The starting design is a 124-residue nanobody set against ferrous iron transport protein A from Bacillota. All three of its binding loops, the CDRs, meet the target, along with part of its framework. Every structure and every effect on binding described here comes from computer prediction rather than a laboratory test.

Target sequence: MEQKQSRQRQHGKYSLYTAPDNCRYTVAAVPDVKILNSLGFYPGTVIHKKKRYRLGGPVLVTSATREIALGKDIASAILVEEDTAI

Starting nanobody: QVQLVESGGGLVQPGGSLRLSCVASGFDPKSERISMSGWFRQAPGKEREGLSLIGTDGNRTTSYSDSVKGRFTISRDNAKNTVYLQMNSLKPEDTAVYYCVALFDRRGGLYEYWGQGTQVTVSS

Residues are numbered sequentially along each chain, not by an antibody scheme. The nanobody's Met36, Leu53, Val101, Leu103 and Leu110 cover a hydrophobic patch built around the target's helical residues Ile35, Leu39 and Ile74. Its Phe40, Glu112 and Trp114 gather around target Lys34, its Arg33 forms a salt bridge with target Asp73, and CDR2 lies against the target strand that carries Ala69.

Each variant is made from the best design so far, called the current lead, and compared with it.

## Variant 1: Asp57Thr

So here's the deal with the Asp57Thr variant: it is predicted to bind worse than the starting design. Asp57, in CDR2, only grazes the target's Pro58 and Gly71, yet with threonine there the nanobody can't be placed with confidence. Such faint contacts don't explain the loss, though a side chain that branches next to the backbone may suit this loop poorly. Asp57 stays.

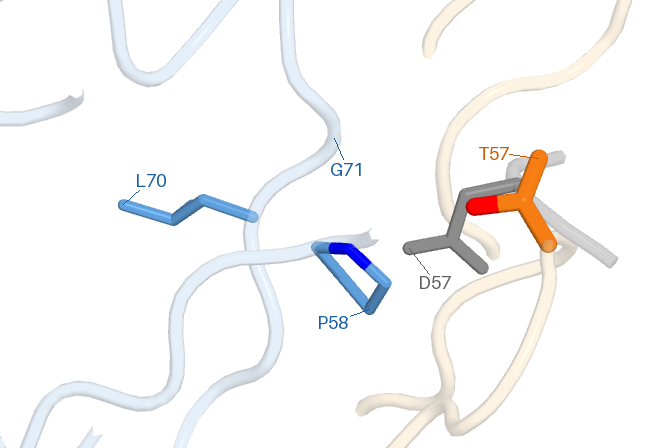
Asp57Thr beside target Pro58, Leu70 and Gly71, with the old side chain in gray, the new one in orange and the target's residues in blue. Each close-up shows one of several predicted models, with close polar atoms joined by dashes; the text counts only contacts that most of the models share.

## Variant 2: Asp105His

For the Asp105His variant, we'd expect binding to be far stronger than the starting design's. Asp105, in CDR3, rests against the target's Asp73, putting two negative charges close together. Histidine keeps the contact without the negative charge, so relief from repulsion is the likely reason for the gain.

Elsewhere, the nanobody's Asn59 picks up a hydrogen bond to target Asp73 and a contact with target Ile74. Its Leu103 reaches target Leu36, while its Phe40 lets go of target Ser38. This variant becomes the current lead.

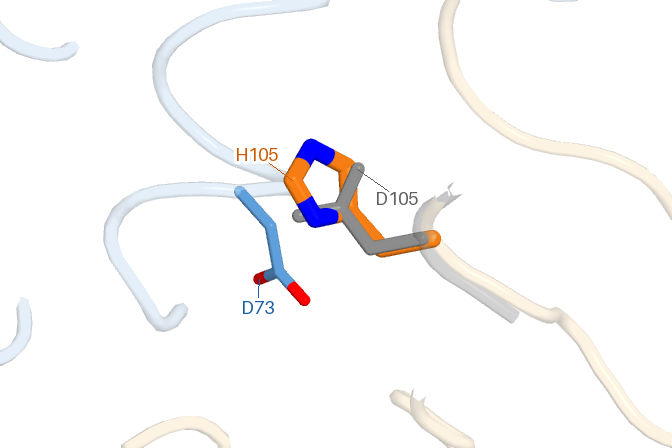
Asp105His next to the target's Asp73.

## Variant 3: Thr61Tyr/Glu112Leu

Predicted binding with Thr61Tyr/Glu112Leu worsens sharply. In the current lead, Thr61 of CDR2 touches target Ile68 and hydrogen-bonds to the backbone of target Ala69. Glu112 of CDR3 lies against the target's Val33 and Lys34 and hydrogen-bonds to the backbone of its Lys34 and Ile35.

The variant yields no reliable complex. Leucine's side chain cannot make those hydrogen bonds, and tyrosine may crowd the strand, but this pair doesn't separate the two effects. Neither mutation is kept.

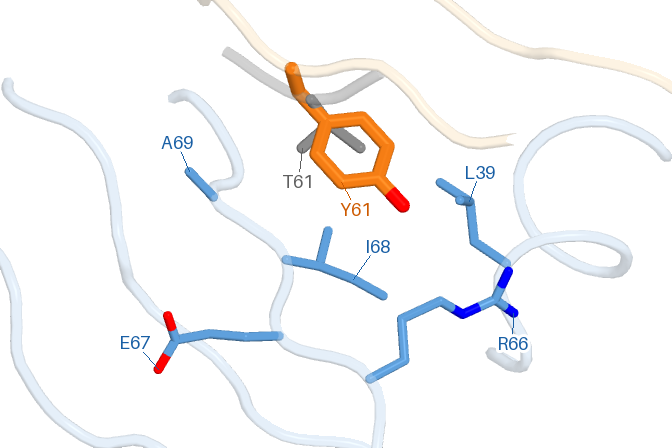
Thr61Tyr laid onto the earlier design's pose, near target Leu39, Arg66, Glu67, Ile68 and Ala69.

## Variant 4: Ser31Thr/Ser35Leu

Versus the current lead, the Ser31Thr/Ser35Leu variant is predicted to be the stronger binder. Both mutations are in CDR1. Position 31 makes no lasting contact with the target as either serine or threonine. Ser35 hydrogen-bonds to target Asp73 and touches target Ile74, and leucine gives up the bond while bringing a larger, greasier side chain to that isoleucine.

CDR2 also loses hydrogen bonds from Gly58 to target Gly71 and from Asn59 to target Asp73, plus the packing of Thr61 against target Ile68. Better burial of the target's Ile74 plausibly outweighs all this, although neither mutation is tested alone. Both go into the new lead.

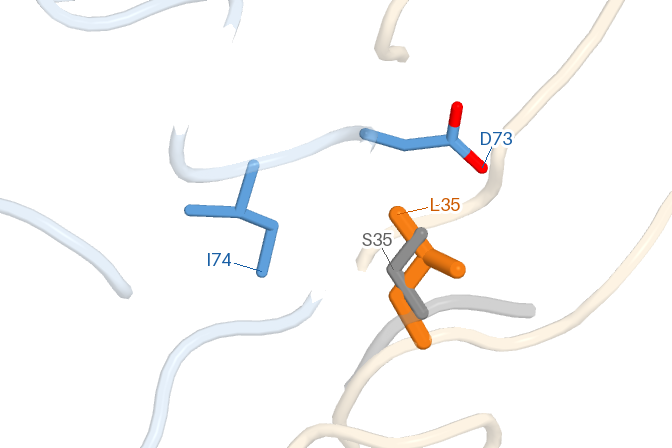
Ser35Leu with the target's Asp73 and Ile74.

## Variant 5: Asp57Asn

Here's the deal with Asp57Asn: its modelled binding is about the same. In the current lead, the nanobody's Asp57 sits near the like-charged target Asp73. Asparagine removes that pairing and makes no steady contact of its own. Meanwhile, the nanobody's Leu35 touches target Asp73 and its Gly58 regains a backbone hydrogen bond with target Gly71.

The repulsion here seems to cost little. Asparagine's close resemblance to aspartate in shape may be why it is tolerated where threonine is not. The lead keeps Asp57.

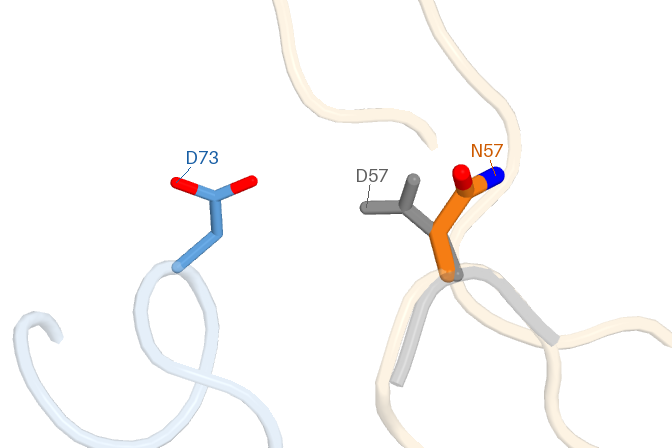
Asp57Asn and the target's Asp73.

## Variant 6: Thr61Val

For the Thr61Val variant, we'd expect stronger binding than the current lead's. By now the nanobody's Thr61 only brushes target Ile68. Valine has nearly the same shape, with a methyl in place of the hydroxyl, and it settles against that isoleucine. A nonpolar group probably suits this hydrophobic neighbor better.

Nearby, the nanobody's Asn59 shifts its contact from target Ile74 to target Leu70. Thr61Val is carried forward, joining Ser31Thr, Ser35Leu and Asp105His.

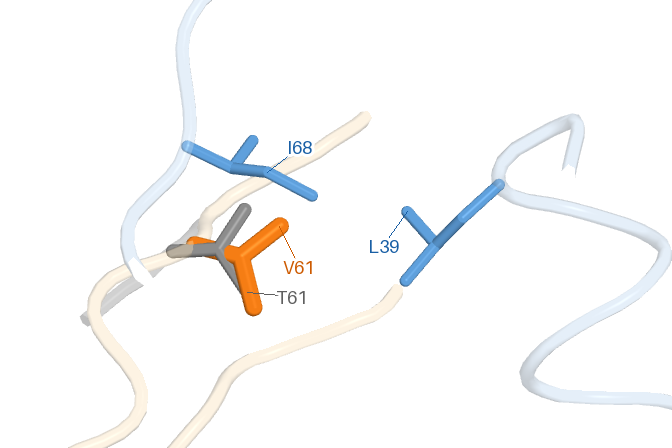
Thr61Val with target Leu39 and Ile68.

## Variant 7: Glu112Tyr

Computed binding with Glu112Tyr falls steeply. The nanobody's glutamate hydrogen-bonds to the backbone of target Lys34 and Ile35, and with tyrosine no trustworthy pose emerges. Those target residues begin a helix, where backbone NH groups typically lack partners and welcome a negative charge. Glu112 probably caps that helix end, a job a bulky, neutral ring is poorly built for. The mutation is dropped.

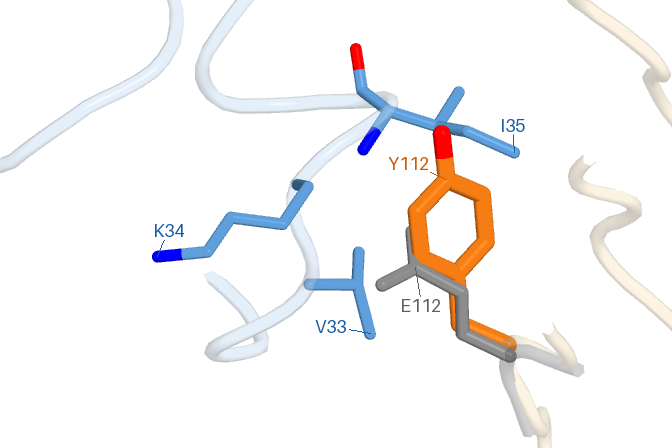
Glu112Tyr laid onto the earlier design's pose, beside target Val33, Lys34 and Ile35.

## Variant 8: Gly58Tyr

Versus the current lead, Gly58Tyr is predicted to be an equally good binder. Gly58, in CDR2, skims the target's Pro58, Ala69, Leu70 and Gly71. Tyrosine leans on the target proline, a common partner for aromatic rings, but the nanobody's Asn59 loses its contact with target Leu70. The two changes may cancel, and glycine stays.

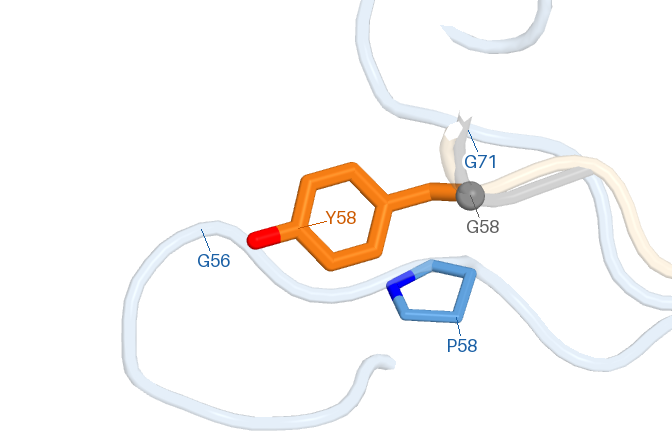
Gly58Tyr near the target's Gly56, Pro58 and Gly71.

## Variant 9: His105Tyr

So here's the deal with His105Tyr: it is expected to bind about as well as the current lead. Tyrosine rests against target Asp73 just as histidine does, while the nanobody's Asn59 comes away from target Leu70. This suggests that the earlier gain at position 105 owes more to removing aspartate than to anything special about histidine. The lead is unchanged.

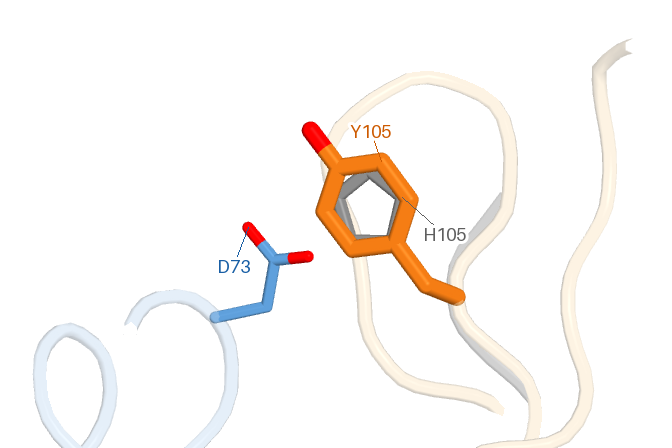
His105Tyr beside target Asp73.

## Variant 10: Asn59Val/Glu112Phe

For Asn59Val/Glu112Phe, we'd expect binding to be far weaker than the current lead's. The nanobody's Asn59 touches target Leu70 and hydrogen-bonds to the backbone of target Gly71, while its Glu112 holds the start of the target helix. Both new side chains are nonpolar, and the variant finds no convincing position on the target.

Losing the glutamate could be enough to account for this, so the effect of Asn59Val remains unknown. Both mutations are set aside.

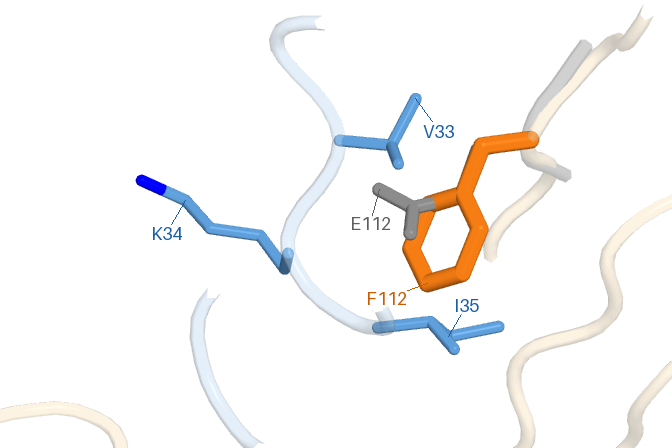
Glu112Phe overlaid on the earlier design's pose, with target Val33, Lys34 and Ile35.

## Variant 11: Arg60Met

Predicted binding with Arg60Met holds. Arg60, in CDR2, lies against target Ala69, and the two share a backbone-to-backbone hydrogen bond like those between paired strands. Methionine preserves both contacts. A main-chain bond needs no particular side chain, and the positive charge appears to add little. With nothing gained, Arg60 stays.

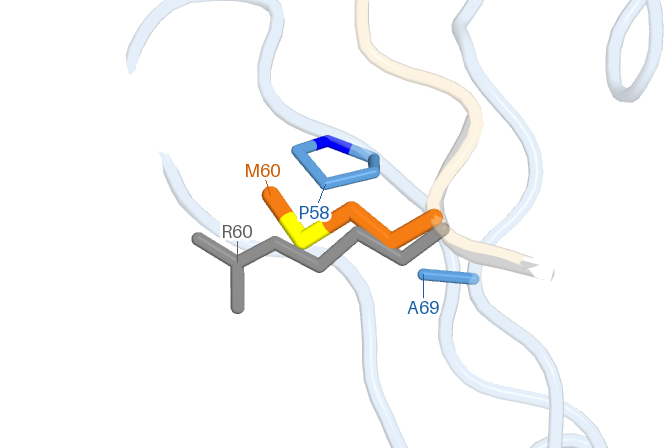
Arg60Met with the target's Pro58 and Ala69.

## Variant 12: Arg60Trp

Against the current lead, Arg60Trp is modelled as a roughly equal binder. Tryptophan keeps arginine's backbone bond and packing with target Ala69, and its broad ring also reaches the target's Tyr53 and Pro58. The nanobody's Asn59, however, loses touch with target Leu70. Covering this extra surface brings no net predicted benefit, so the mutation isn't adopted.

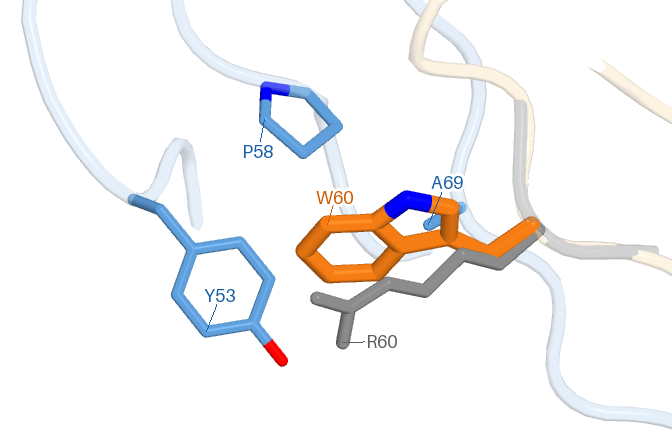
Arg60Trp among target Tyr53, Pro58 and Ala69.

## Variant 13: Glu112Ser

Here's the deal with Glu112Ser: it is predicted to bind far worse. Where glutamate gives a defined hold on the backbone of target Lys34 and Ile35, serine leaves the whole placement uncertain. Serine can form hydrogen bonds, but it is uncharged and probably too short to span the gap. Being polar is apparently not enough, and the lead keeps Glu112.

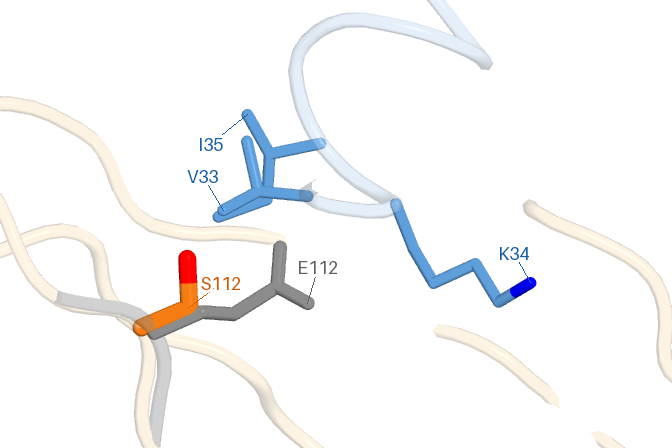
Glu112Ser laid onto the earlier design's pose, near target Val33, Lys34 and Ile35.

## Variant 14: Leu35Phe/Arg60Val

For the Leu35Phe/Arg60Val variant, we'd expect much weaker binding than the current lead's. Before the change, the nanobody's Leu35 sits against target Ile74 and its Arg60 pairs with target Ala69. Afterward there is no dependable pose to inspect.

A rigid phenyl ring may not fit where leucine does, and the tolerance of position 60 so far makes that the likelier cause. Still, valine isn't tried alone, so the blame can't be assigned. Neither mutation is carried forward.

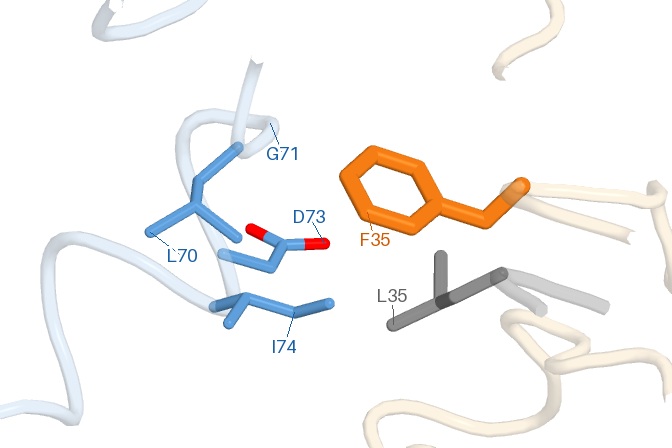
Leu35Phe with target Leu70, Gly71, Asp73 and Ile74.

## Variant 15: Glu112Gly

Modelled binding with Glu112Gly worsens greatly. Glycine removes the side chain that lies along target Val33 and Lys34 and bonds to the helix backbone, and the complex is no longer well defined. Large, small and absent side chains have now all fared badly here, which points to the loss of glutamate's own interactions more than to crowding. The current lead stands.

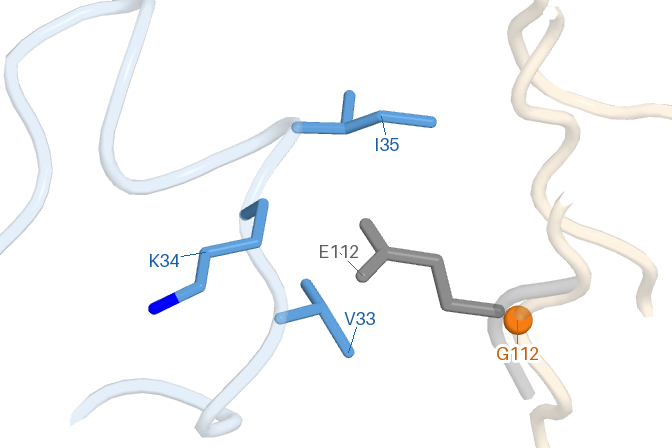
Glu112Gly placed on the earlier design's pose, beside target Val33, Lys34 and Ile35.

## Variant 16: His105Arg

Versus the current lead, His105Arg is expected to be an equally good binder. Arginine keeps histidine's contact with target Asp73 and adds a salt bridge to it. That attraction may be offset by the cost of stripping water from the charges and pinning down a flexible side chain. Histidine, tyrosine and arginine come out alike, and His105 remains.

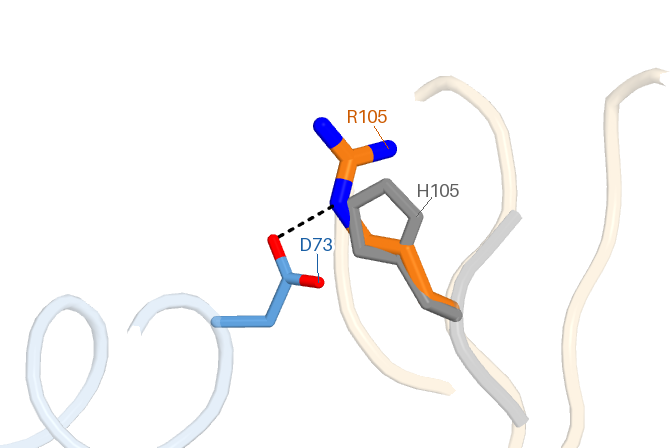
His105Arg next to target Asp73.

## Variant 17: Asn59Tyr/Glu112Phe

Binding with Asn59Tyr/Glu112Phe is predicted to drop a long way. The mutations replace the residues that hydrogen-bond to the target backbone at Gly71 and at Lys34 and Ile35, and no clear binding arrangement results. This matches every other variant lacking Glu112, so it says little about tyrosine at position 59. The pair is discarded.

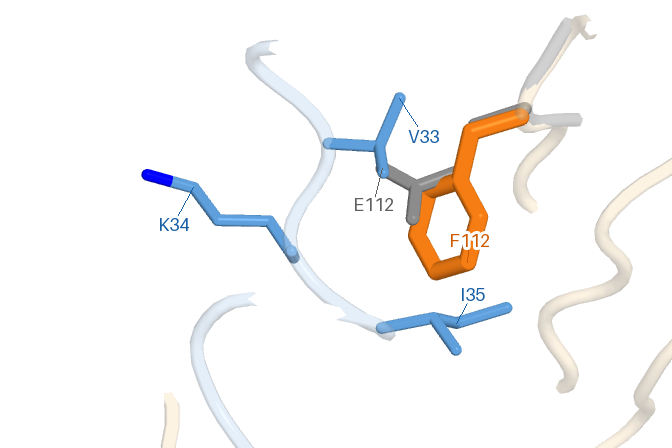
Glu112Phe from this variant laid onto the earlier design's pose, with target Val33, Lys34 and Ile35.

## Variant 18: Arg60Ile

The deal with Arg60Ile is that computed binding stays about the same. Isoleucine retains arginine's backbone hydrogen bond and packing with target Ala69. It branches next to the backbone as valine does, which strengthens the suspicion that phenylalanine is the trouble in Leu35Phe/Arg60Val. The lead doesn't change.

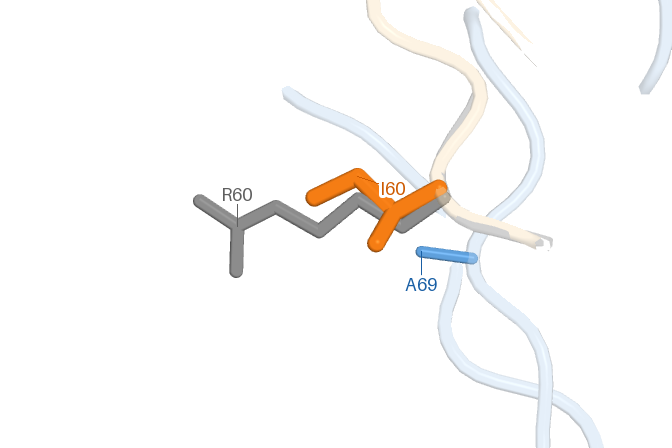
Arg60Ile beside the target's Ala69.

## Variant 19: Arg60Tyr

For Arg60Tyr, we'd expect binding on par with the current lead's. Tyrosine maintains both contacts with target Ala69 and adds one with target Pro58. The nanobody's Gly58 gains a backbone hydrogen bond to target Gly71, while its Asn59 parts from target Leu70. Again the backbone pairing seems to matter more than the side chain, and Arg60 is retained.

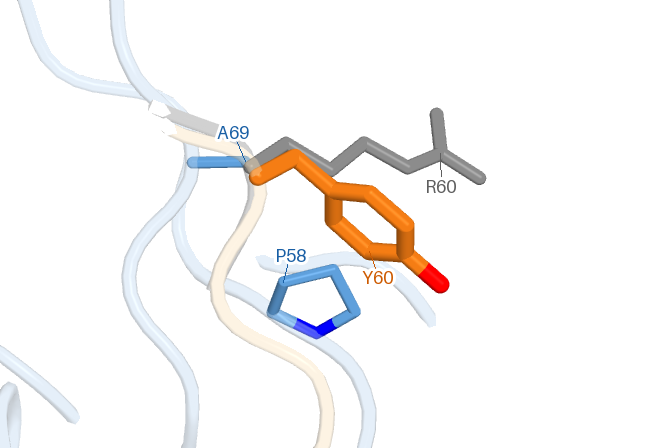
Arg60Tyr with target Pro58 and Ala69.

## The best design and what the target wants

The best design overall is variant 6, which carries Ser31Thr/Ser35Leu/Thr61Val/Asp105His. It is predicted to bind far better than the starting design, and its interface is modelled with confidence.

Final nanobody: QVQLVESGGGLVQPGGSLRLSCVASGFDPKTERILMSGWFRQAPGKEREGLSLIGTDGNRVTSYSDSVKGRFTISRDNAKNTVYLQMNSLKPEDTAVYYCVALFHRRGGLYEYWGQGTQVTVSS

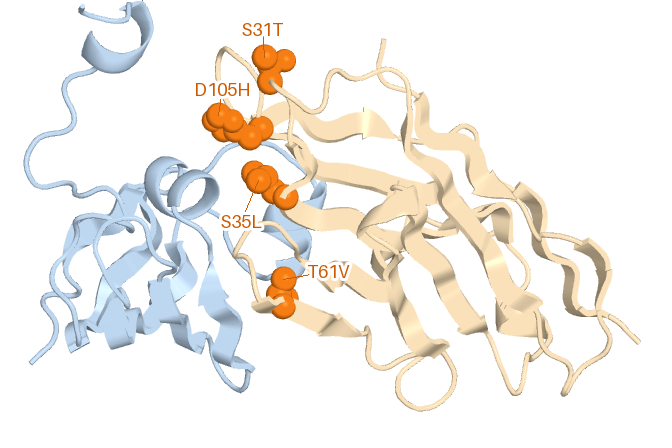
The whole final complex, with the target in pale blue, the nanobody in pale orange and the side chains that differ from the start as orange spheres.

The predictions favor a binder that covers the target's hydrophobic patch with medium-sized nonpolar side chains. The nanobody's Met36, Leu53, Val101, Leu103 and Leu110 do this in both the starting and final designs, though none is varied. Valine at position 61 suits target Ile68 better than threonine does. Leucine at position 35, against target Ile74, is favored in combination with Ser31Thr. Aromatic rings at nanobody positions 35 and 61 call for caution, although they appear only in double mutants.

Around that patch, the clearest preference is for glutamate at nanobody position 112, bonded to the backbone of target Lys34 and Ile35. Every variant without it is predicted to bind far worse. Facing target Asp73, the nanobody keeps its Arg33 salt bridge, and position 105 does about equally well with histidine, tyrosine or arginine. The thing to avoid there appears to be a negative charge.

In CDR2, position 60 pairs with target Ala69 through its backbone and accepts a wide range of side chains, while position 57 tolerates aspartate or asparagine and fares worse with threonine. Reaching for target Pro58 with an aromatic ring from position 58 or 60 adds contact without improving predicted binding.